Scientist: A histidine on a helix sits amid the site this nanobody is modelled against. The target is a response regulator transcription factor from Streptomyces, possibly just one domain of it.

Its sequence is: MRAGGSKTEQRDSLDGASPPGLKMLTEREREVLLLLADGPDNRTLARDLGIAERTVRAHLASINHKLGVQSRLQAGLLAVRHRMELSPE

The starting nanobody is: QVQLVESGGGLVQPGGSLRLSCAASGFTLSDALVSWVRQAPGEGFEWVSSIYEDVVLPDGDSAKGRFTTSRDDAKNTLYLQMSNLQPEDTGVYYCATYRELPGGGASDSWGQGTQVTVSS

The predicted pose of the binder on its target:
């Protein structure tokens, strides 16, 4: 991540390349991102992960920041694209 | 506009403590994801911790258990309390924010950083 950047200087996108932020995700964030590939709502994520919905929102915000994406939809599309890379197997 | 100003860095001996502050203006910290991110000399960025909607998300294995992140909403200020500092904690510590914008898109902002040096 570059110091002094703005919202218009994002370099990673859904264009195909694996974003460098994938390596910066915590184990919990990888779990959340992998689940996003199936399109769940926050209530479902919270139930599956055994955490509060506000904690799900915090993880999603952190994921979006680290991946350089602007929405849950964009994060989910990355999760689909990189599902093999994200899976524990 | 949006401004993040870190302070509290300095030179400390191993085992010492520091409290970093990040004063925010132009937005309300409690409305955003706010993170401490550090960069050691010659290395990439490492997320230290984040806070969003009063949920603190710890990051980084090397800081585990030694650093505490908090937010003072009345002062619109984020803190990082660091204890038992070691030479490997040396680096520039940045405050960074991420906000989803109405109508789509997102904004992120970074402070200029504060230097922490732990010297034996």
């Amino acid at each position: 991540m570059r110091a002094g950047g703005s919202k218009t200087e994002q370099r990673d996108s859904l264009d195909g390349a694996s974003p460098p932020g994938l390596k910066m995700l915590t184990e919990r964030e990888r779990e959340v991102l992998l689940l996003l590939a199936d399109g769940p709502d926050n209530r479902t994520l919270a139930r599956d992960l055994g955490i509060a919905e506000r904690t799900v929102r915090a993880h999603l915000a952190s994921i979006n920041h680290k991946l350089g994406v602007q929405s849950r939809l964009q994060a989910g599309l990355l999760a689909v694209r990189h599902r093999m890379e994200l899976s524990p197997e | 506009q949006v401004q993040l100003v870190e302070s509290g860095g300095g030179l400390v001996q191993p085992g010492g403590s520091l409290r970093l502050s990040c004063a925010a203006s132009g937005f309300t910290l409690s409305d955003a994801l706010v993170s401490w991110v550090r960069q050691a000399p010659g290395e990439g960025f490492e997320w230290v911790s984040s806070i969003y909607e009063d949920v603190v998300l710890p990051d980084g294995d090397s800081a585990k258990g030694r650093f505490t992140t908090s937010r003072d909403d009345a002062k619109n200020t984020l803190y990082l309390q660091m204890s038992n500092l070691q030479p490997e904690d040396t680096g520039v510590y940045y405050c960074a924010t991420y906000r989803e914008l109405p109508g789509g898109g997102a904004s992120d902002s970074w402070g200029q950083g504060t230097q922490v040096t732990v010297s034996s």

How do they meet?

Colleague: The structures and the effect of every change are inferred from predictions, not measured. Numbering runs sequentially along each chain, without an antibody scheme. That histidine is target His65, surrounded by binder Leu33, Trp47 and Tyr98. The binder's CDR2 loop lays Tyr52, Val55 and Leu57 around target Ala58, while its Glu53 and Asp59 form salt bridges with target Arg57 and Lys66, respectively.

Scientist: With that as the parent sequence, what comes of Glu53 to Ser, Tyr98 to Phe and Ala106 to Leu?

Colleague: A large predicted loss. The variant has no reliable placement on the target. Serine cannot keep the salt bridge to target Arg57, phenylalanine lacks the hydroxyl that probably bonds to target Val69's backbone, and leucine adds bulk beside target Gln70. Any could contribute.

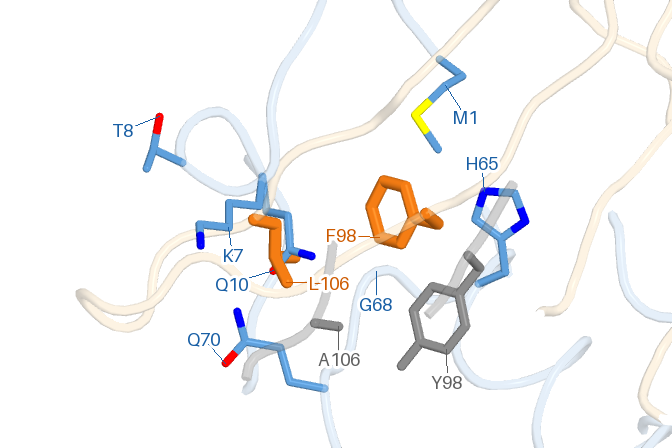
Tyr98 to Phe and Ala106 to Leu, overlaid on the parent pose near target His65 and Gln70, with old side chains gray, new ones orange and target residues blue. These views use one predicted model apiece and draw its polar contacts as dashes; only those that persist from model to model count as bonds in the text.

Scientist: What about Thr28 to Ala in CDR1 and Ser107 to Glu in CDR3?

Colleague: Predicted affinity is essentially unchanged, so the parent sequence stays. Neither position holds a steady contact with the target, before or after.

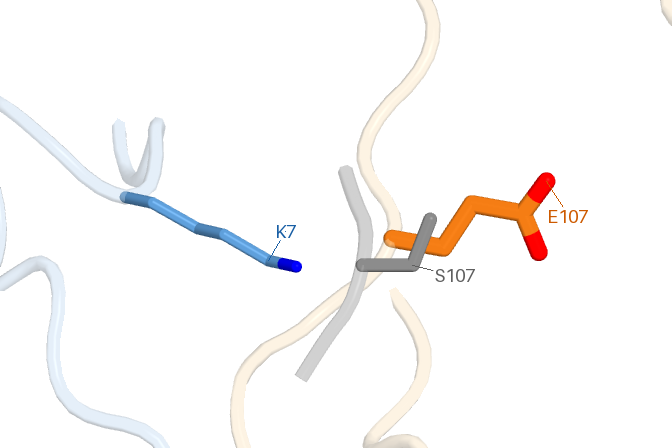
Ser107 to Glu, with target Lys7.

Scientist: And Val55 to Ile, with Ala96 to Gln in CDR3?

Colleague: That is a far poorer predicted binder, with no dependable pose. Valine fits against target Arg54, Thr55 and Ala58, and alanine grazes target His65. Both replacements are larger, so crowding is plausible at either spot.

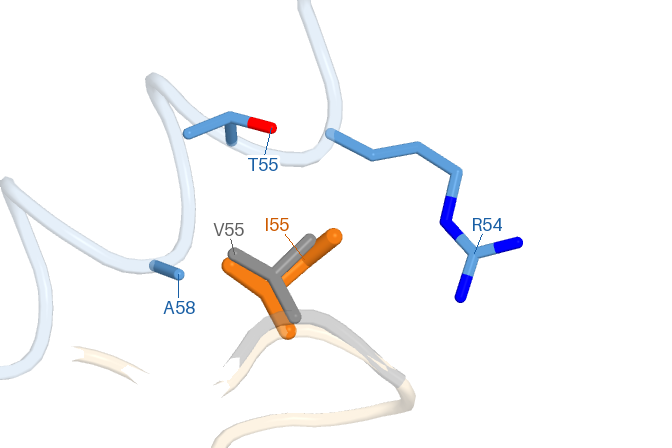
Val55 to Ile, with target Arg54, Thr55 and Ala58.

Scientist: How do Leu33 to Tyr and Ser35 to Phe in CDR1 fare alongside Val55 to Asn?

Colleague: Predicted affinity decreases sharply, and the placement becomes uncertain. Leucine lies against target Ala61, Ser62 and His65, and serine just reaches that histidine, so aromatic rings may not fit. Asparagine also puts a polar amide where valine provides nonpolar packing.

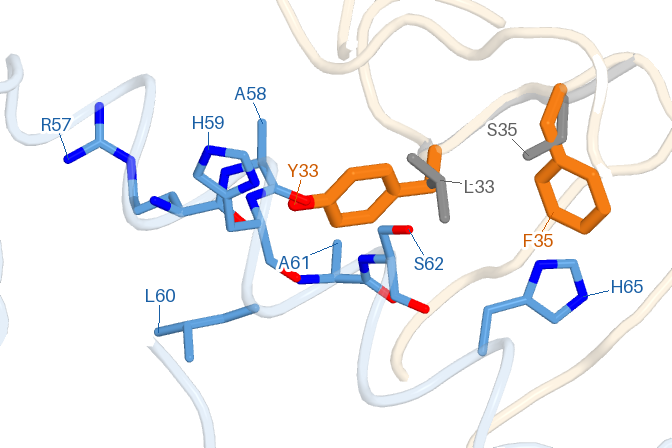
Leu33 to Tyr and Ser35 to Phe, overlaid on the parent pose near target Ala61, Ser62 and His65.

Scientist: What of Tyr52 to Gln, with Gly105 to Ser in CDR3?

Colleague: The predicted loss is large, and no convincing complex emerges. The ring covering target Arg57, Ala58 and Ala61 is gone. Glycine only brushes target Gln70, but its flexibility could matter to the loop.

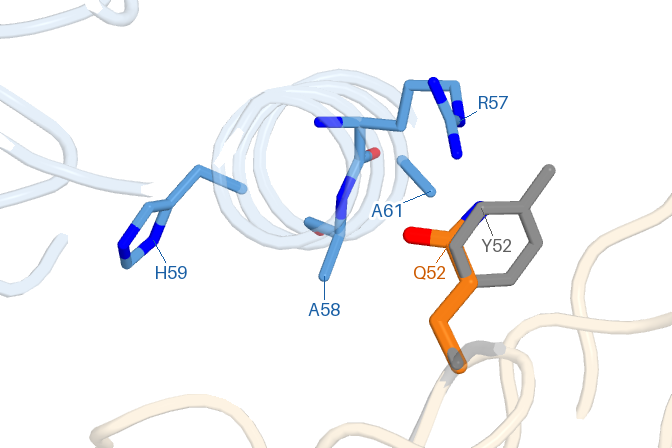
Tyr52 to Gln, overlaid on the parent pose near target Arg57, Ala58 and Ala61.

Scientist: Suppose the changes are Tyr52 to Leu, Tyr98 to Trp and Glu100 to Thr?

Colleague: The variant is a poorer predicted binder. Leucine keeps target Arg57 and Ala58 but loses Ala61. Tryptophan still rests on target Asn64 and His65, without the hydrogen bond to Val69's backbone, and threonine drops glutamate's bond to target Asn64. The missing bonds may contribute.

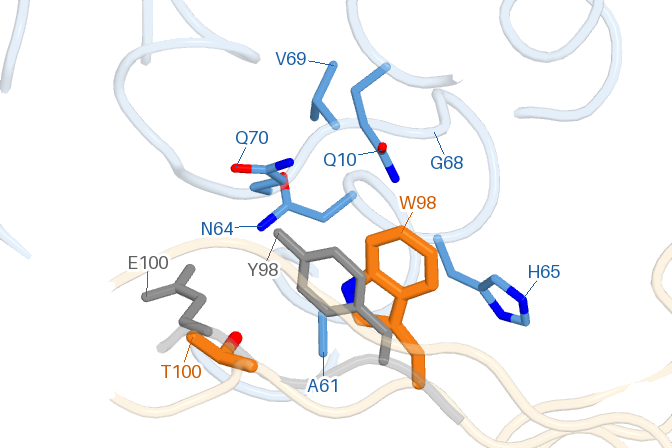
Tyr98 to Trp and Glu100 to Thr, with target Asn64, His65 and Val69.

Scientist: And Tyr52 to Met with Glu100 to Gln?

Colleague: A predicted gain, and this becomes the parent sequence. The contacts don't explain it: methionine here packs only against target Ala58, glutamine gives up the bond to target Asn64 and merely skims Gln70, and binder Leu33 loses its contact with target His65.

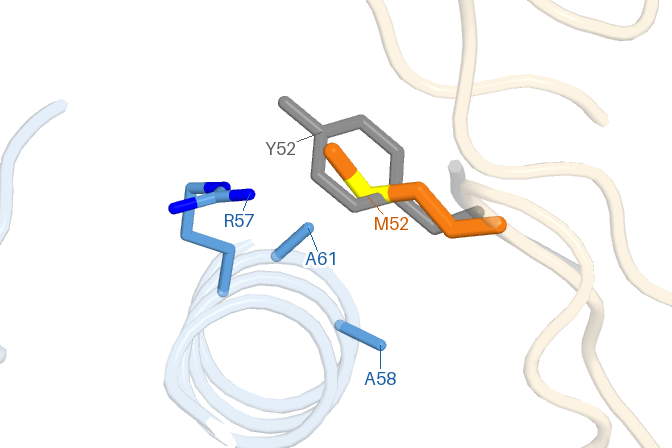
Tyr52 to Met, with target Arg57, Ala58 and Ala61.

Scientist: What follows from Thr28 to Ala, Ala96 to Thr and Asp108 to Thr?

Colleague: Predicted affinity increases, and all three are carried forward. Where alanine hardly reaches target His65, binder Thr96 packs against it and forms a hydrogen bond. Binder Glu53 also gains contact with target Arg54. Position 28 stays off the interface and 108 at its fringe, so a small hydroxyl-bearing partner for the histidine is the likeliest explanation, though it isn't isolated.

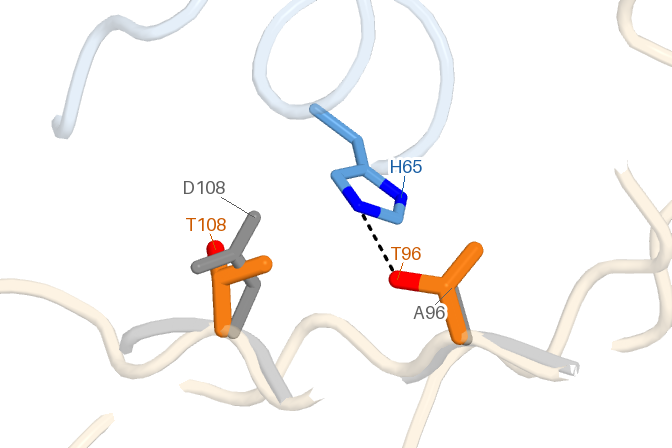
Ala96 to Thr and Asp108 to Thr, with target His65.

Scientist: How about Leu57 to Ile with Thr96 to Ile?

Colleague: Predicted affinity falls steeply, leaving no trustworthy pose. Isoleucine at 96 has no hydroxyl to offer target His65. At binder position 57, moving the branch nearer the backbone may spoil leucine's fit against target Ala58 and His59.

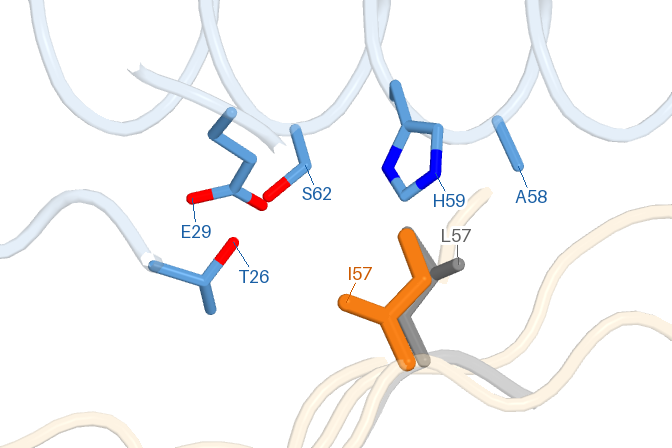
Leu57 to Ile, with target Ala58 and His59.

Scientist: What do Val34 to Ala in CDR1 and Ser107 to Pro do?

Colleague: Predicted binding stays about level, and neither is kept. Both positions remain without steady target contact. Binder Ala106 and Thr108 settle against target Gln70 and His65, respectively, to no evident benefit.

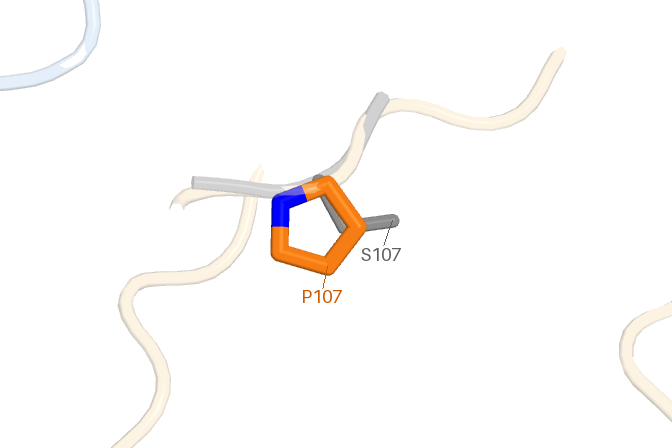
Ser107 to Pro, with the parent overlaid on the variant's pose and no target residue close enough to draw.

Scientist: And Val34 to Ala with Pro58 to Tyr in CDR2?

Colleague: This is a better predicted binder, and the new parent sequence. Proline grazes target Thr26, whereas neither new residue steadily touches the target. Elsewhere, binder Gln100 gains a hydrogen bond to target Gln70's backbone. The effect may be indirect, perhaps through loop shape once proline's constraint is lifted.

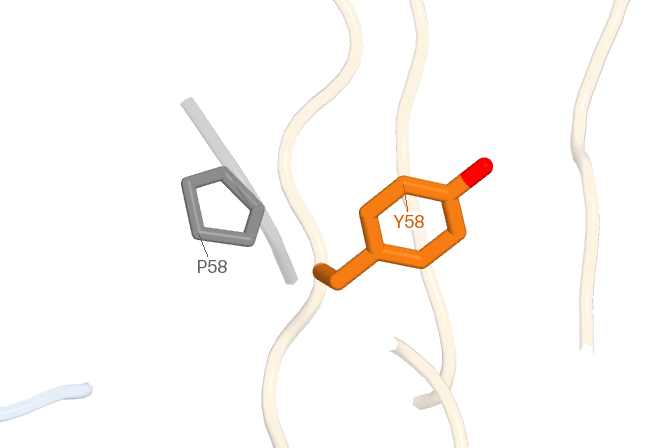
Pro58 to Tyr, with no target residue near enough to show.

Scientist: What happens with Glu53 to Gln and Asp59 to Thr?

Colleague: There is a predicted loss. The neutral replacements give up the salt bridges to target Arg57 and Lys66, along with packing on Arg54 and Thr26. Binder Asp54 picks up a salt bridge with target Arg54, which apparently doesn't compensate.

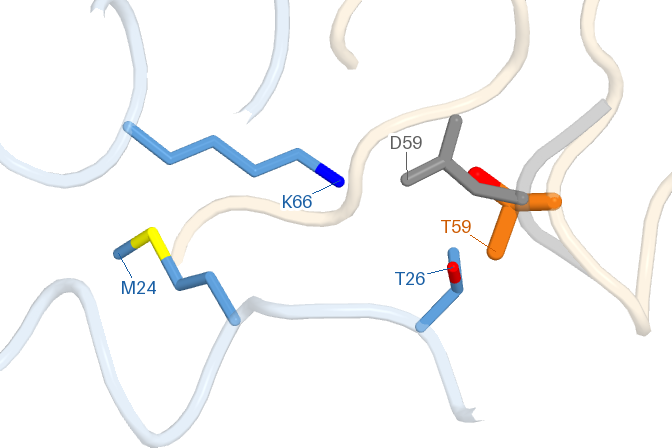
Asp59 to Thr, with target Met24, Thr26 and Lys66.

Scientist: Take Ser35 to Leu, Thr96 to Ile and Tyr98 to Thr. How does that compare?

Colleague: It is a much poorer predicted binder and cannot be placed reliably. All three positions border target His65. Leucine adds bulk, isoleucine removes a hydrogen-bonding group, and threonine is probably too short to replace a tyrosine spanning target Ala61, Asn64, His65 and Val69.

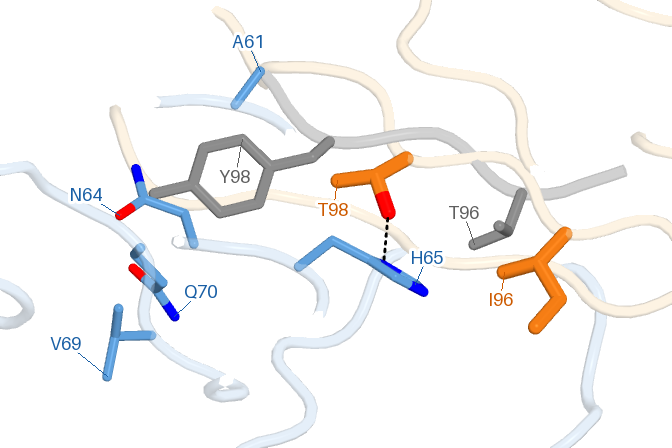
Tyr98 to Thr and Thr96 to Ile, with target Ala61, Asn64, His65 and Val69.

Scientist: And Asp59 to Tyr, Tyr98 to Ala and Ser107 to Thr?

Colleague: A heavy predicted loss, with no settled pose. The variant lacks both the charge that pairs with target Lys66 and the ring lying on target His65. Those seem likelier causes than position 107, which has no steady contact in the parent sequence.

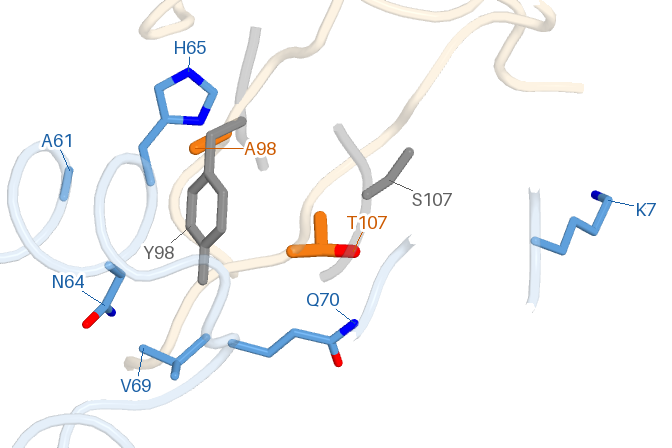
Tyr98 to Ala and Ser107 to Thr, with target Lys7, Asn64, His65 and Val69.

Scientist: What about Leu33 to Ser with Gly105 to Leu?

Colleague: Predicted affinity hardly moves, and the parent sequence stands. Serine only brushes target Ala61 and Ser62, where leucine packs, and binder Met52 loses the contact it has with target Arg57 in this parent. Position 105 still just skims target Gln70. Leucine's packing at 33 therefore looks dispensable here.

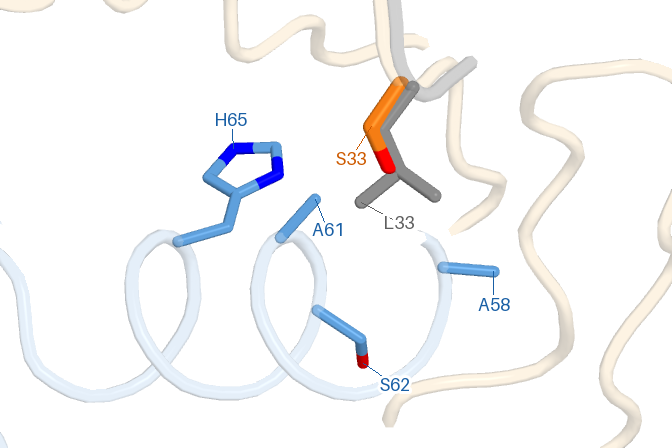
Leu33 to Ser, with target Ala61, Ser62 and His65.

Scientist: How do Met52 to Arg, Asp59 to Asn and Thr97 to Lys turn out?

Colleague: Predicted affinity decreases greatly, and the complex is uncertain. Methionine lies on target Arg57, Ala58 and Ala61, where arginine could meet repulsion. Asparagine forfeits the salt bridge to target Lys66, and lysine adds charge near target His65. A more positive binder plausibly suits this basic surface badly.

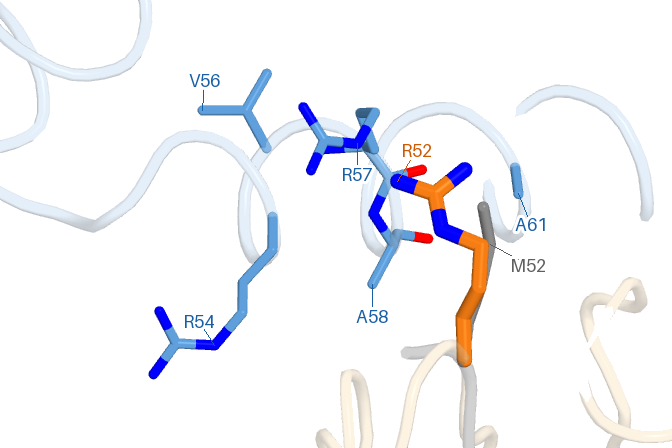
Met52 to Arg, overlaid on the parent pose near target Arg54, Arg57, Ala58 and Ala61.

Scientist: And Met52 to Phe, Thr96 to Ala and Tyr98 to Trp?

Colleague: That makes a poorer predicted binder. Phenylalanine keeps methionine's packing partners and tryptophan keeps tyrosine's, but the bond to target Val69's backbone disappears. Alanine loses both the bond and the close fit to target His65. Packing alone seems not to replace those polar contacts.

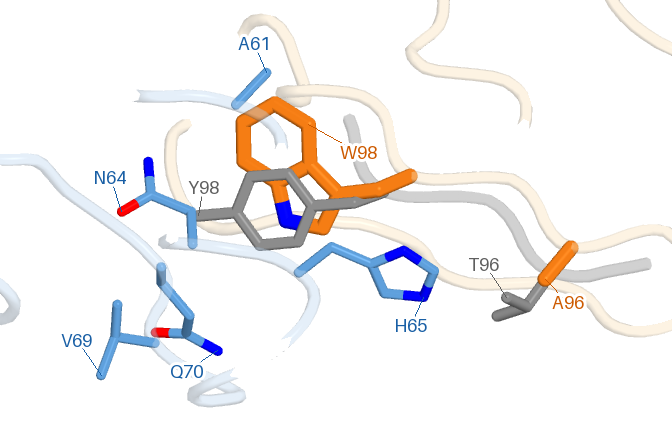
Tyr98 to Trp and Thr96 to Ala, with target Asn64, His65 and Val69.

Scientist: What comes of Val55 to Phe, Leu57 to Lys and Ser107 to Tyr?

Colleague: A large predicted loss. The nanobody shifts, none of the new residues holds a steady contact, and binder Trp47 leaves target His65. A bulky ring and a positive charge probably cannot reproduce the aliphatic fit around target Ala58.

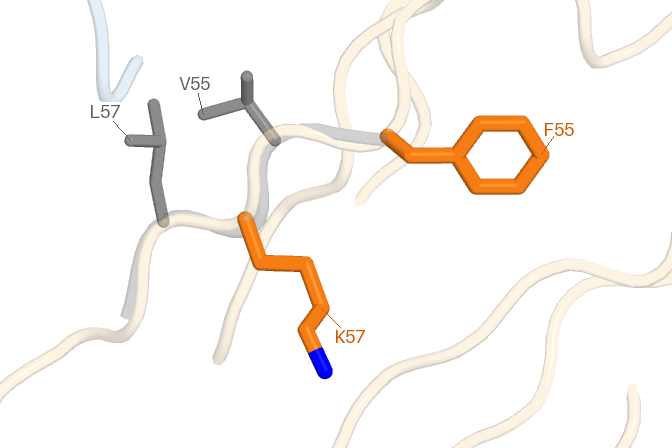
Val55 to Phe and Leu57 to Lys, with the parent overlaid on the variant's pose and no target residue within drawing range.

Scientist: Which design comes out best overall?

Colleague: The one carrying Thr28 to Ala, Val34 to Ala, Tyr52 to Met, Pro58 to Tyr, Ala96 to Thr, Glu100 to Gln and Asp108 to Thr. It is a far better predicted binder than the start, with a confidently modelled interface.

Its sequence is: QVQLVESGGGLVQPGGSLRLSCAASGFALSDALASWVRQAPGEGFEWVSSIMEDVVLYDGDSAKGRFTTSRDDAKNTLYLQMSNLQPEDTGVYYCTTYRQLPGGGASTSWGQGTQVTVSS

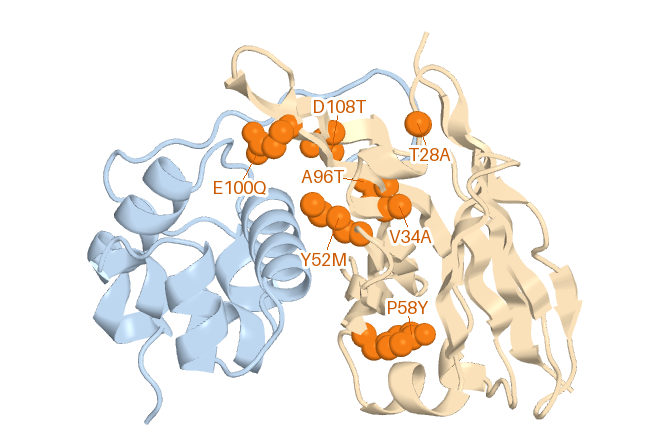
The whole final complex, with the target pale blue, the binder pale orange and side chains that differ from the start as orange spheres.

Scientist: So what does this target want from a binder?

Colleague: Since the changes come in groups, individual preferences are inferences. Around target His65, the predictions favor framework Trp47, a small hydrogen-bonding threonine at 96, and tyrosine at 98, which packs on the helix while reaching target Val69's backbone. Binder Gln100 can bond to the backbone next door.

Around target Ala58, they favor a fitted nonpolar patch of binder Met52, Val55 and Leu57, flanked by acidic Glu53 and Asp59 to meet target Arg57 and Lys66. Binder positions 28, 34 and 107 look more forgiving, and 33 tolerates serine.

They disfavor variants that add bulk at 35 or 55, put larger residues than threonine at 96, replace Leu57 or Tyr98, neutralize those acids, or bring positive charge to this already basic surface.